# Interface substitutions in an antibody Fv against NusA

The target is the probable transcription termination protein NusA of *Halococcus morrhuae*.

Target sequence: MRVTLSDTALRHIALFEDVTGASAVDCLVDDDRVCFLVATGEMSDAIGPDGTTVEQVEERLDKRVSLVENADTAELFVANALAPAVVHNVTISENASTVAYAEVDRADTGVAIGRDGETIETARRLAERQFDIDDIELA

Starting Fv: VH: EVQLVQSGAEVKKPGSSVKVSCKASGYTFSRYNIGWVRQAPGQGLEWMGYIQPSLGRTKYAQKFQGRVTITADESTTTAYMELSGLTSDDTAVYYCAREYQGSGFDYWGQGTTVTVSS VL: EIVLTQSPDFQSVTPKEKVTITCRASQHIGSYLHWYQQKPDQPPKLLIKHADKSISGVPSRFSGSGSGTDFTLTINGLEAEDAGTYYCQQSYENPATFGPGTKVDIK

Folding the sequences together gives this model.
């Protein structure tokens, strides 16, 4: 299912692409941050040497930026969205709702949740938009 | 080469409408927004609104909301701006210009002079 | 709506000298600021996009800087053909807005 992009998301994607040379397929815009769903295989272009390219994007947007690498399958997508946490396995359960169960390395549970739950919440939003996944649970 | 060619000058009476055309060529029409900017004699530039041709999505400056209608025809690669309820304050040169998603207006039409007089 | 102001309103400058034009936004707009040149009886021409990004075909003497609320256009070595009016424009949010313009004349 294709997602609908707001005018603001389209403007941010254009600036991101101009600065990084990488493509973004989705963009979540919040008051203080922006998350780009980066085309598969283009994360290194987006980040740049020692993170300098993504830092330029942050400066130009005047917002914090996070990046998630796109994937063709829901399981890999969820694992990518929880990076850099190590994800051993993702299982999709389809009953009354669709839930992804991510088996995260025990040492990385905090990383997968992120500060104030930001990482897991971003992952949930992207997974819902891209794969109609209703929730992500850490196992 | 990218070109935006606008329709010719118009003289209008107060209370009437004007519709200015902007024929685009030399690029993929649906990939760029078309904005409309006007300039009263001796004055600065005033953004009126734009259209995303692929989506038909429009945005208008609040000042013109309700009086302006911007449209596009992909088959003829032509954008239109219609302004109704004209007053002498609407006397200006009207420009169309293309823009890639907020990256600045990189090509402009030649401008269309609209004069509103009694 | 985001208000842009420009300074100075007018400059008369000796050829080959440096021209500096400032633009200030009423709120933070990141790098969503563009610069245009307009000569009499002509449409505006884009000089700089996204605060400091060059445009193909625009002489290298034109450069931009700034982010957030304060932006500068610099012409390093003014040429006779550079006379005209210079505008900043924000694309951070709709409605897009332009600064009031800075007129540059040659002494």
């Amino acid at each position: 299912m294709r997602v609908t992009l707001s005018d603001t998301a389209l403007r941010h994607i254009a600036l991101f692409e101009d600065v990084t040379g990488a493509s973004a397929v989705d963009c979540l815009v919040d008051d203080d941050r922006v998350c780009f769903l980066v085309a598969t295989g283009e994360m290194s272009d987006a980040i740049g040497p020692d993170g300098t390219t993504v830092e330029q994007v942050e400066e130009r947007l005047d917002k914090r930026v996070s990046l998630v690498e796109n994937a063709d399958t829901a399981e890999l997508f969820v694992a990518n969205a929880l990076a850099p946490a190590v994800v051993h396995n993702v299982t999709i359960s389809e009953n009354a709702s669709t839930v992804a169960y991510a088996e995260v390395d025990r040492a990385d549970t905090g990383v997968a949740i992120g500060r104030d739950g930001e990482t897991i919440e971003t992952a949930r939003r992207l997974a819902e938009r891209q794969f109609d996944i209703d929730d992500i649970e850490l196992a | 080469e990218v070109q935006l060619v606008q329709s010719g000058a118009e003289v209008k009476k107060p209370g009437s409408s004007v519709k200015v055309s902007c024929k685009a060529s030399g690029y993929t029409f649906s990939r760029y927004n078309i904005g409309w900017v006007r300039q009263a004699p001796g004055q600065g530039l005033e953004w009126m609104g734009y259209i995303q041709p692929s989506l038909g999505r429009t945005k208008y400056a609040q000042k013109f909301q309700g009086r302006v209608t911007i449209t596009a025809d992909e088959s003829t690669t032509t954008a239109y701006m219609e302004l109704s309820g004209l007053t002498s304050d609407d006397t200006a040169v009207y420009y169309c210009a293309r823009e890639y998603q907020g990256s600045g207006f990189d090509y402009w039409g030649q401008g269309t002079t609209v004069t509103v007089s009694s | 709506e985001i208000v842009l102001t420009q300074s100075p309103d007018f400059q008369s400058v000796t050829p080959k000298e440096k021209v500096t034009i400032t633009c200030r936004a009423s709120q933070h707009i990141g790098s969503y600021l563009h610069w245009y040149q307009q000569k009499p009886d002509q449409p505006p021409k884009l000089l700089i996009k996204h605060a400091d990004k060059s445009i193909s075909g625009v002489p290298s003497r034109f450069s931009g800087s700034g982010s957030g609320t304060d932006f500068t256009l610099t012409i390093n070595g003014l040429e006779a053909e550079d006379a005209g009016t210079y505008y900043c424009q924000q694309s951070y949010e709709n409605p897009a807005t332009f600064g009031p313009g800075t007129k540059v004349d040659i002494k």

All structures and binding outcomes described here are predicted, and none has been measured.

## CDR-L2 and its neighbours

The first mutant carries L:His50Lys (H: and L: mark the heavy and light chains, each numbered sequentially; unprefixed residues are the target's). In the starting design, the initial baseline, this histidine rests against Leu15 and hydrogen-bonds to Arg60 through its backbone. The substitution greatly weakens predicted binding. No reliable pose emerges, perhaps because a flexible, charged lysine cannot replace a flat ring against leucine.

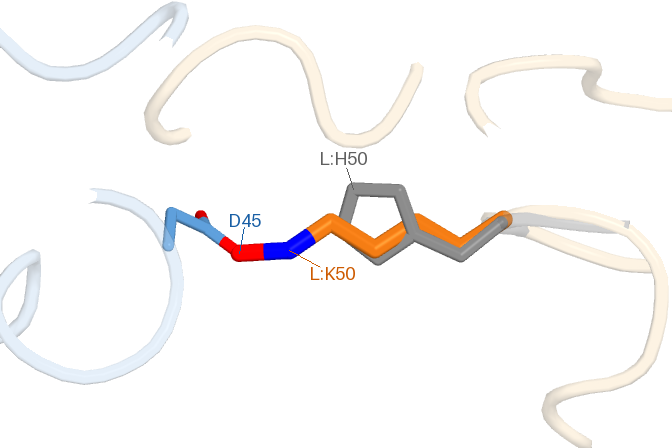
L:His50Lys near target Asp45, with the earlier binder superposed on the new pose; the old side chain is gray, the new one orange and target residues blue. Here and below, any dashes link polar atoms that lie close in one sampled model; the text follows the consensus of the predictions, so the two can differ.

L:His50Tyr exchanges the same histidine, beside Leu15 and Arg60, for a larger ring. This pushes predicted binding upward, and the mutant becomes the baseline. Tyrosine keeps both contacts and also reaches Asp18, against which L:Lys53 now settles. The broader aromatic face probably covers this helical surface more fully.

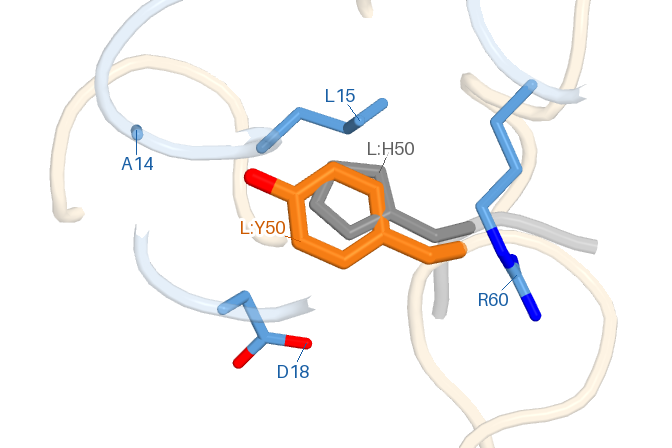
L:His50Tyr with target Ala14, Leu15, Asp18 and Arg60.

L:Tyr50Val + L:Ser91Glu removes that ring from Leu15 and Asp18 and alters a CDR-L3 serine whose backbone hydrogen-bonds to Arg11. With both substitutions, binding is expected to be much poorer. The complex cannot be modelled with confidence. Valine may be too short, or glutamate may fit badly despite the nearby arginine.

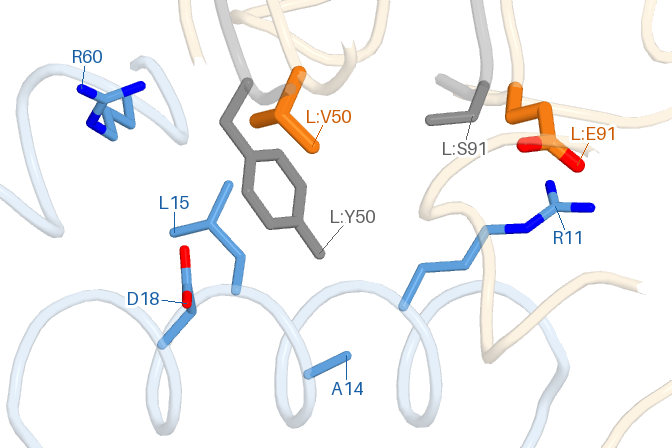
L:Tyr50Val + L:Ser91Glu with target Arg11, Ala14, Leu15, Asp18 and Arg60.

## CDR-H2 and CDR-L1

H:Gln52Asn + L:His28Tyr shortens a glutamine that hydrogen-bonds to Asp7 and enlarges a histidine that grazes Asp62. In the prediction, this mutant looks like a large step backward. It has no dependable pose, so contacts cannot show which substitution is responsible.

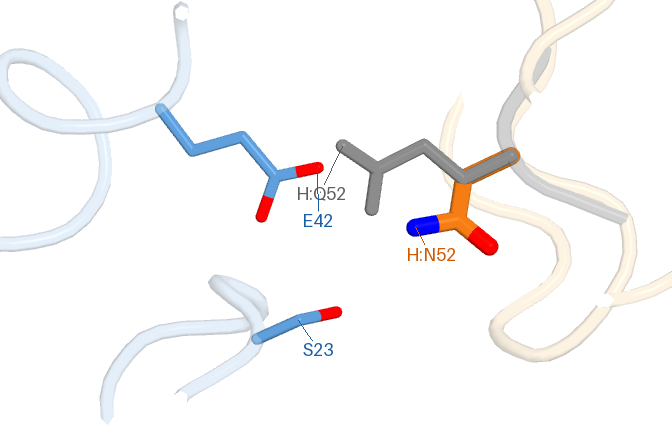
H:Gln52Asn near target Ser23 and Glu42, with the earlier binder superposed on the new pose.

L:Ser31Ala removes the hydroxyl from a serine that lies against Arg60 and shares a backbone-to-backbone hydrogen bond with it. The substitution sharply weakens modelled binding and leaves the placement of the Fv uncertain. Alanine could form the same backbone bond, so the contacts do not readily explain the loss.

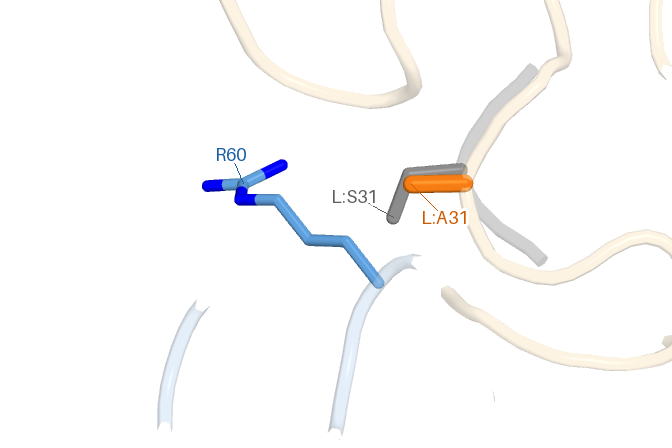
L:Ser31Ala with target Arg60.

H:Gln52Ile + L:His28Arg again replaces the glutamine bonded to Asp7 and the histidine at the edge of Asp62. Together they move predicted binding upward and are carried into the baseline. L:Arg28 forms a salt bridge with Asp62, whereas H:Ile52 only brushes Asp7 and Leu10. New hydrogen bonds also join H:Tyr100 to Glu17 and L:Asn94 to Asp7. Charge pairing is a plausible contributor, although neither substitution is tested alone.

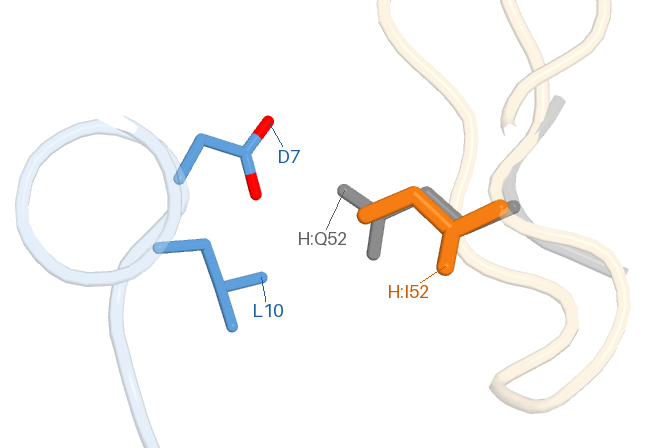
H:Gln52Ile with target Asp7 and Leu10.

## The surface around Arg11

L:Tyr32Ser + L:Asn94Thr alters two light-chain loops. The tyrosine lies against Arg11, His12, Leu15 and Leu61, hydrogen-bonding to His12 and the Arg11 backbone, while the asparagine bonds to Asp7. If both are replaced, binding is predicted to be far poorer. L:Thr94 keeps the Asp7 bond, but L:Ser32 merely skims Leu15 and Arg60. The H:Arg57 salt bridge to Asp7 and the L:Tyr92 backbone bond to Arg11 disappear, although H:Glu99 now pairs with Arg11 and H:Tyr50 presses against Asp7. Losing a ring that spans two helical segments is the likelier cause, though it is not isolated.

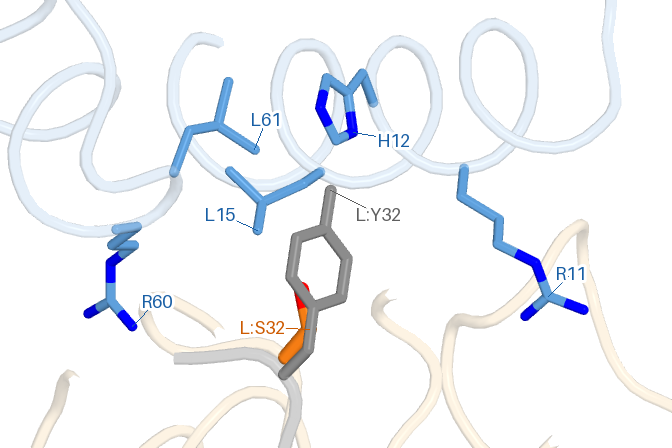
L:Tyr32Ser with target Arg11, His12, Leu15, Arg60 and Leu61.

L:Asn94Val replaces the asparagine bonded to Asp7 with a nonpolar residue. The mutant looks essentially unchanged in predicted binding, and the baseline stands. Valine makes only marginal contact with Arg11, and L:Tyr32 loses its packing there. However, H:Lys59 gains a salt bridge to Asp7 and L:Arg28 packs against Asp62, which may compensate.

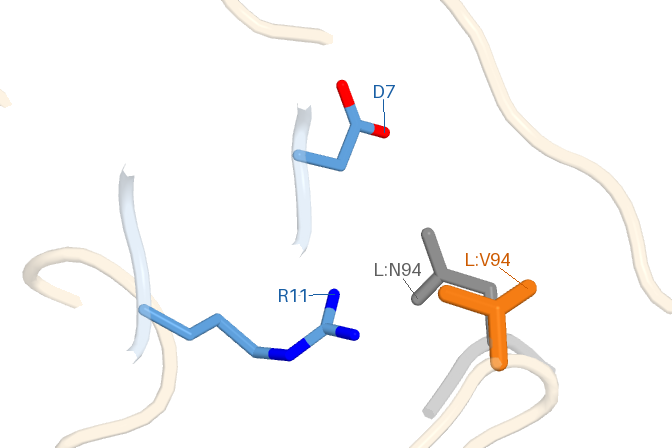
L:Asn94Val with target Asp7 and Arg11.

H:Ile52Gln + H:Gly102Asn restores glutamine where isoleucine brushes Asp7 and Leu10, and adds a side chain to a CDR-H3 glycine that just reaches Arg11. The pair greatly weakens computed binding, yielding no trustworthy pose. Because earlier baselines accommodate glutamine, suspicion falls on H:Asn102, which may crowd the interface or strain the loop.

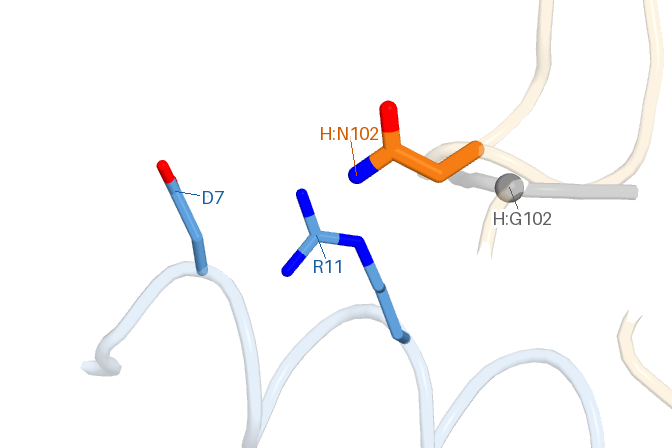
H:Gly102Asn with target Asp7 and Arg11.

## Light-chain contacts with charged residues

L:Lys49Arg + L:Tyr92Trp changes a framework lysine salt-bridged to Asp18 and a tyrosine whose backbone bonds to Arg11. These substitutions push predicted binding steeply downward. No convincing complex is obtained, which suggests that at least one position needs a particular size or shape beyond its charge or aromaticity.

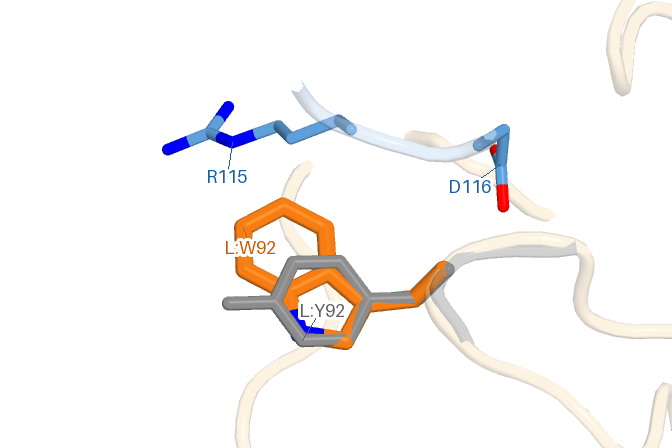
L:Tyr92Trp near target Arg115 and Asp116, with the earlier binder superposed on the new pose.

L:Gly30Ser modifies a CDR-L1 glycine in faint contact with Arg60 and Asp62. With serine here, binding is expected to be much poorer. The pose is unresolved, but the loop may need a backbone conformation, or a close approach, that glycine permits.

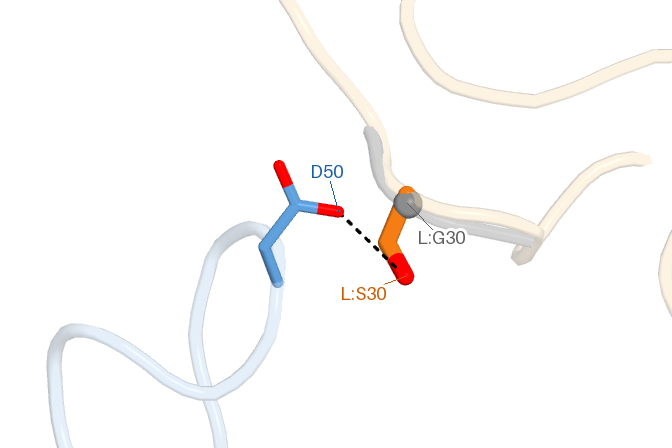
L:Gly30Ser near target Asp50, with the earlier binder superposed on the new pose.

L:Asn94Thr + L:Ala96Tyr replaces the asparagine bonded to Asp7 and an alanine with no consistent target contact. This mutant looks like an improvement in predicted binding and becomes the baseline. L:Tyr96 lies against Arg11, L:Thr94 touches it lightly, and H:Lys59 forms a salt bridge with Asp7. An aromatic face suits arginine and may explain the gain, although the share due to threonine is unknown.

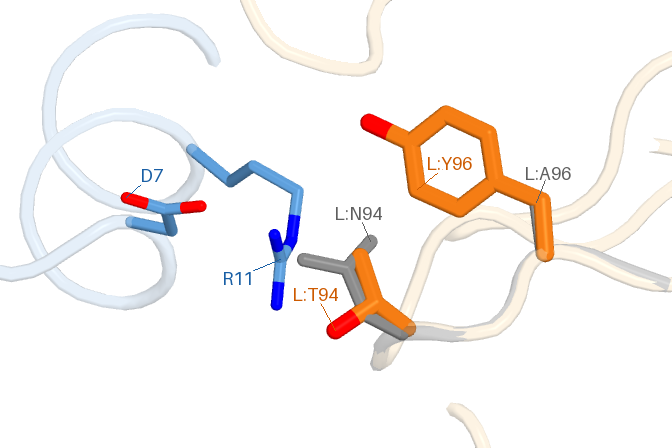
L:Asn94Thr + L:Ala96Tyr with target Asp7 and Arg11.

L:Asp52Val substitutes a CDR-L2 aspartate that forms a salt bridge with Arg60. The change severely weakens predicted binding, and the Fv finds no reliable placement. Valine cannot balance the arginine's charge, so this pairing probably helps anchor the light chain.

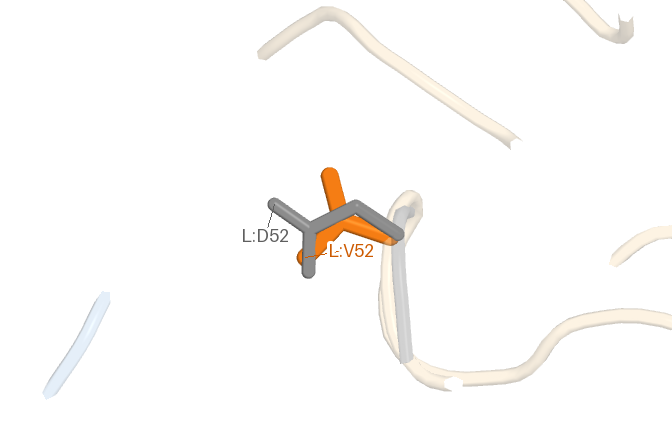
L:Asp52Val, with the earlier binder superposed on the new pose.

L:Ser31His + L:Tyr96Gln changes the serine beside Arg60 and the tyrosine against Arg11. Predicted binding moves downward, and the baseline is retained. Histidine preserves both the packing and the backbone bond with Arg60, but glutamine makes no lasting target contact. L:Lys53 loses its packing on Asp18 and its proximity to the like-charged Arg60, while L:Arg28 gains packing on Asp62. Uncovering Arg11 plausibly explains the decline, though histidine may contribute.

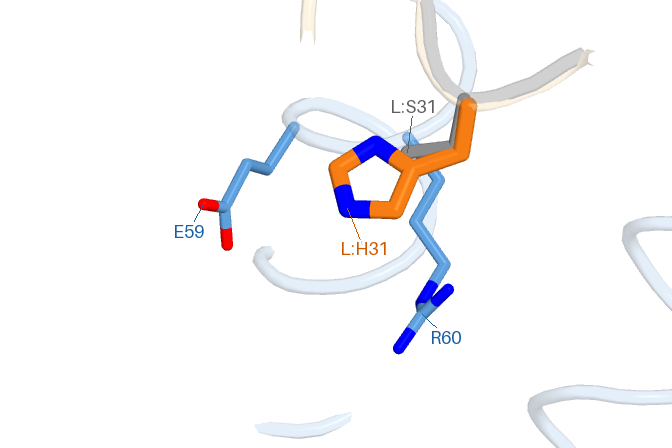
L:Ser31His with target Glu59 and Arg60.

## The interface as a whole

The best design carries L:His50Tyr + H:Gln52Ile + L:His28Arg + L:Asn94Thr + L:Ala96Tyr and is predicted to bind far better than the starting Fv.

Its sequence: VH: EVQLVQSGAEVKKPGSSVKVSCKASGYTFSRYNIGWVRQAPGQGLEWMGYIIPSLGRTKYAQKFQGRVTITADESTTTAYMELSGLTSDDTAVYYCAREYQGSGFDYWGQGTTVTVSS VL: EIVLTQSPDFQSVTPKEKVTITCRASQRIGSYLHWYQQKPDQPPKLLIKYADKSISGVPSRFSGSGSGTDFTLTINGLEAEDAGTYYCQQSYETPYTFGPGTKVDIK

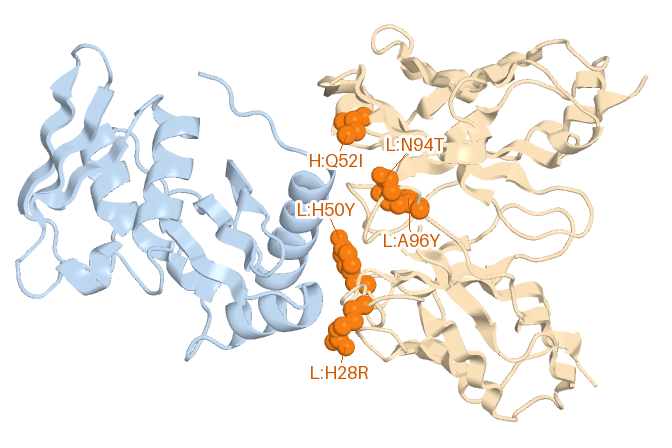
The final complex, with the target pale blue, the binder pale orange and side chains that differ from the start shown as orange spheres.

The predictions favor aromatic side chains along the helix from Asp7 to Asp18: L:Tyr32 across Arg11, His12, Leu15 and neighbouring Leu61, L:Tyr50 on Leu15 and Asp18, and L:Tyr96 on Arg11. Of these, only L:Tyr50 is supported by a single substitution. H:Tyr100 and H:Gln101 extend the packing to Ala14 and Leu10.

Around this core, the models favor complementary charges. H:Arg57 and H:Lys59 meet Asp7, aided by a hydrogen bond from H:Tyr50. L:Lys49 and L:Lys53 meet Asp18, L:Arg28 meets Asp62, and L:Asp52 meets Arg60. Backbone hydrogen bonds from L:Ser31, L:Ser91 and L:Tyr92 further hold Arg60 and Arg11.

Position L:94 appears tolerant, whereas L:Gly30, L:Ser31 and probably H:Gly102 are best retained. The predictions argue against trading the interface rings for small or flexible side chains, removing the negative charge opposite Arg60, or assuming that a conservative substitution is harmless.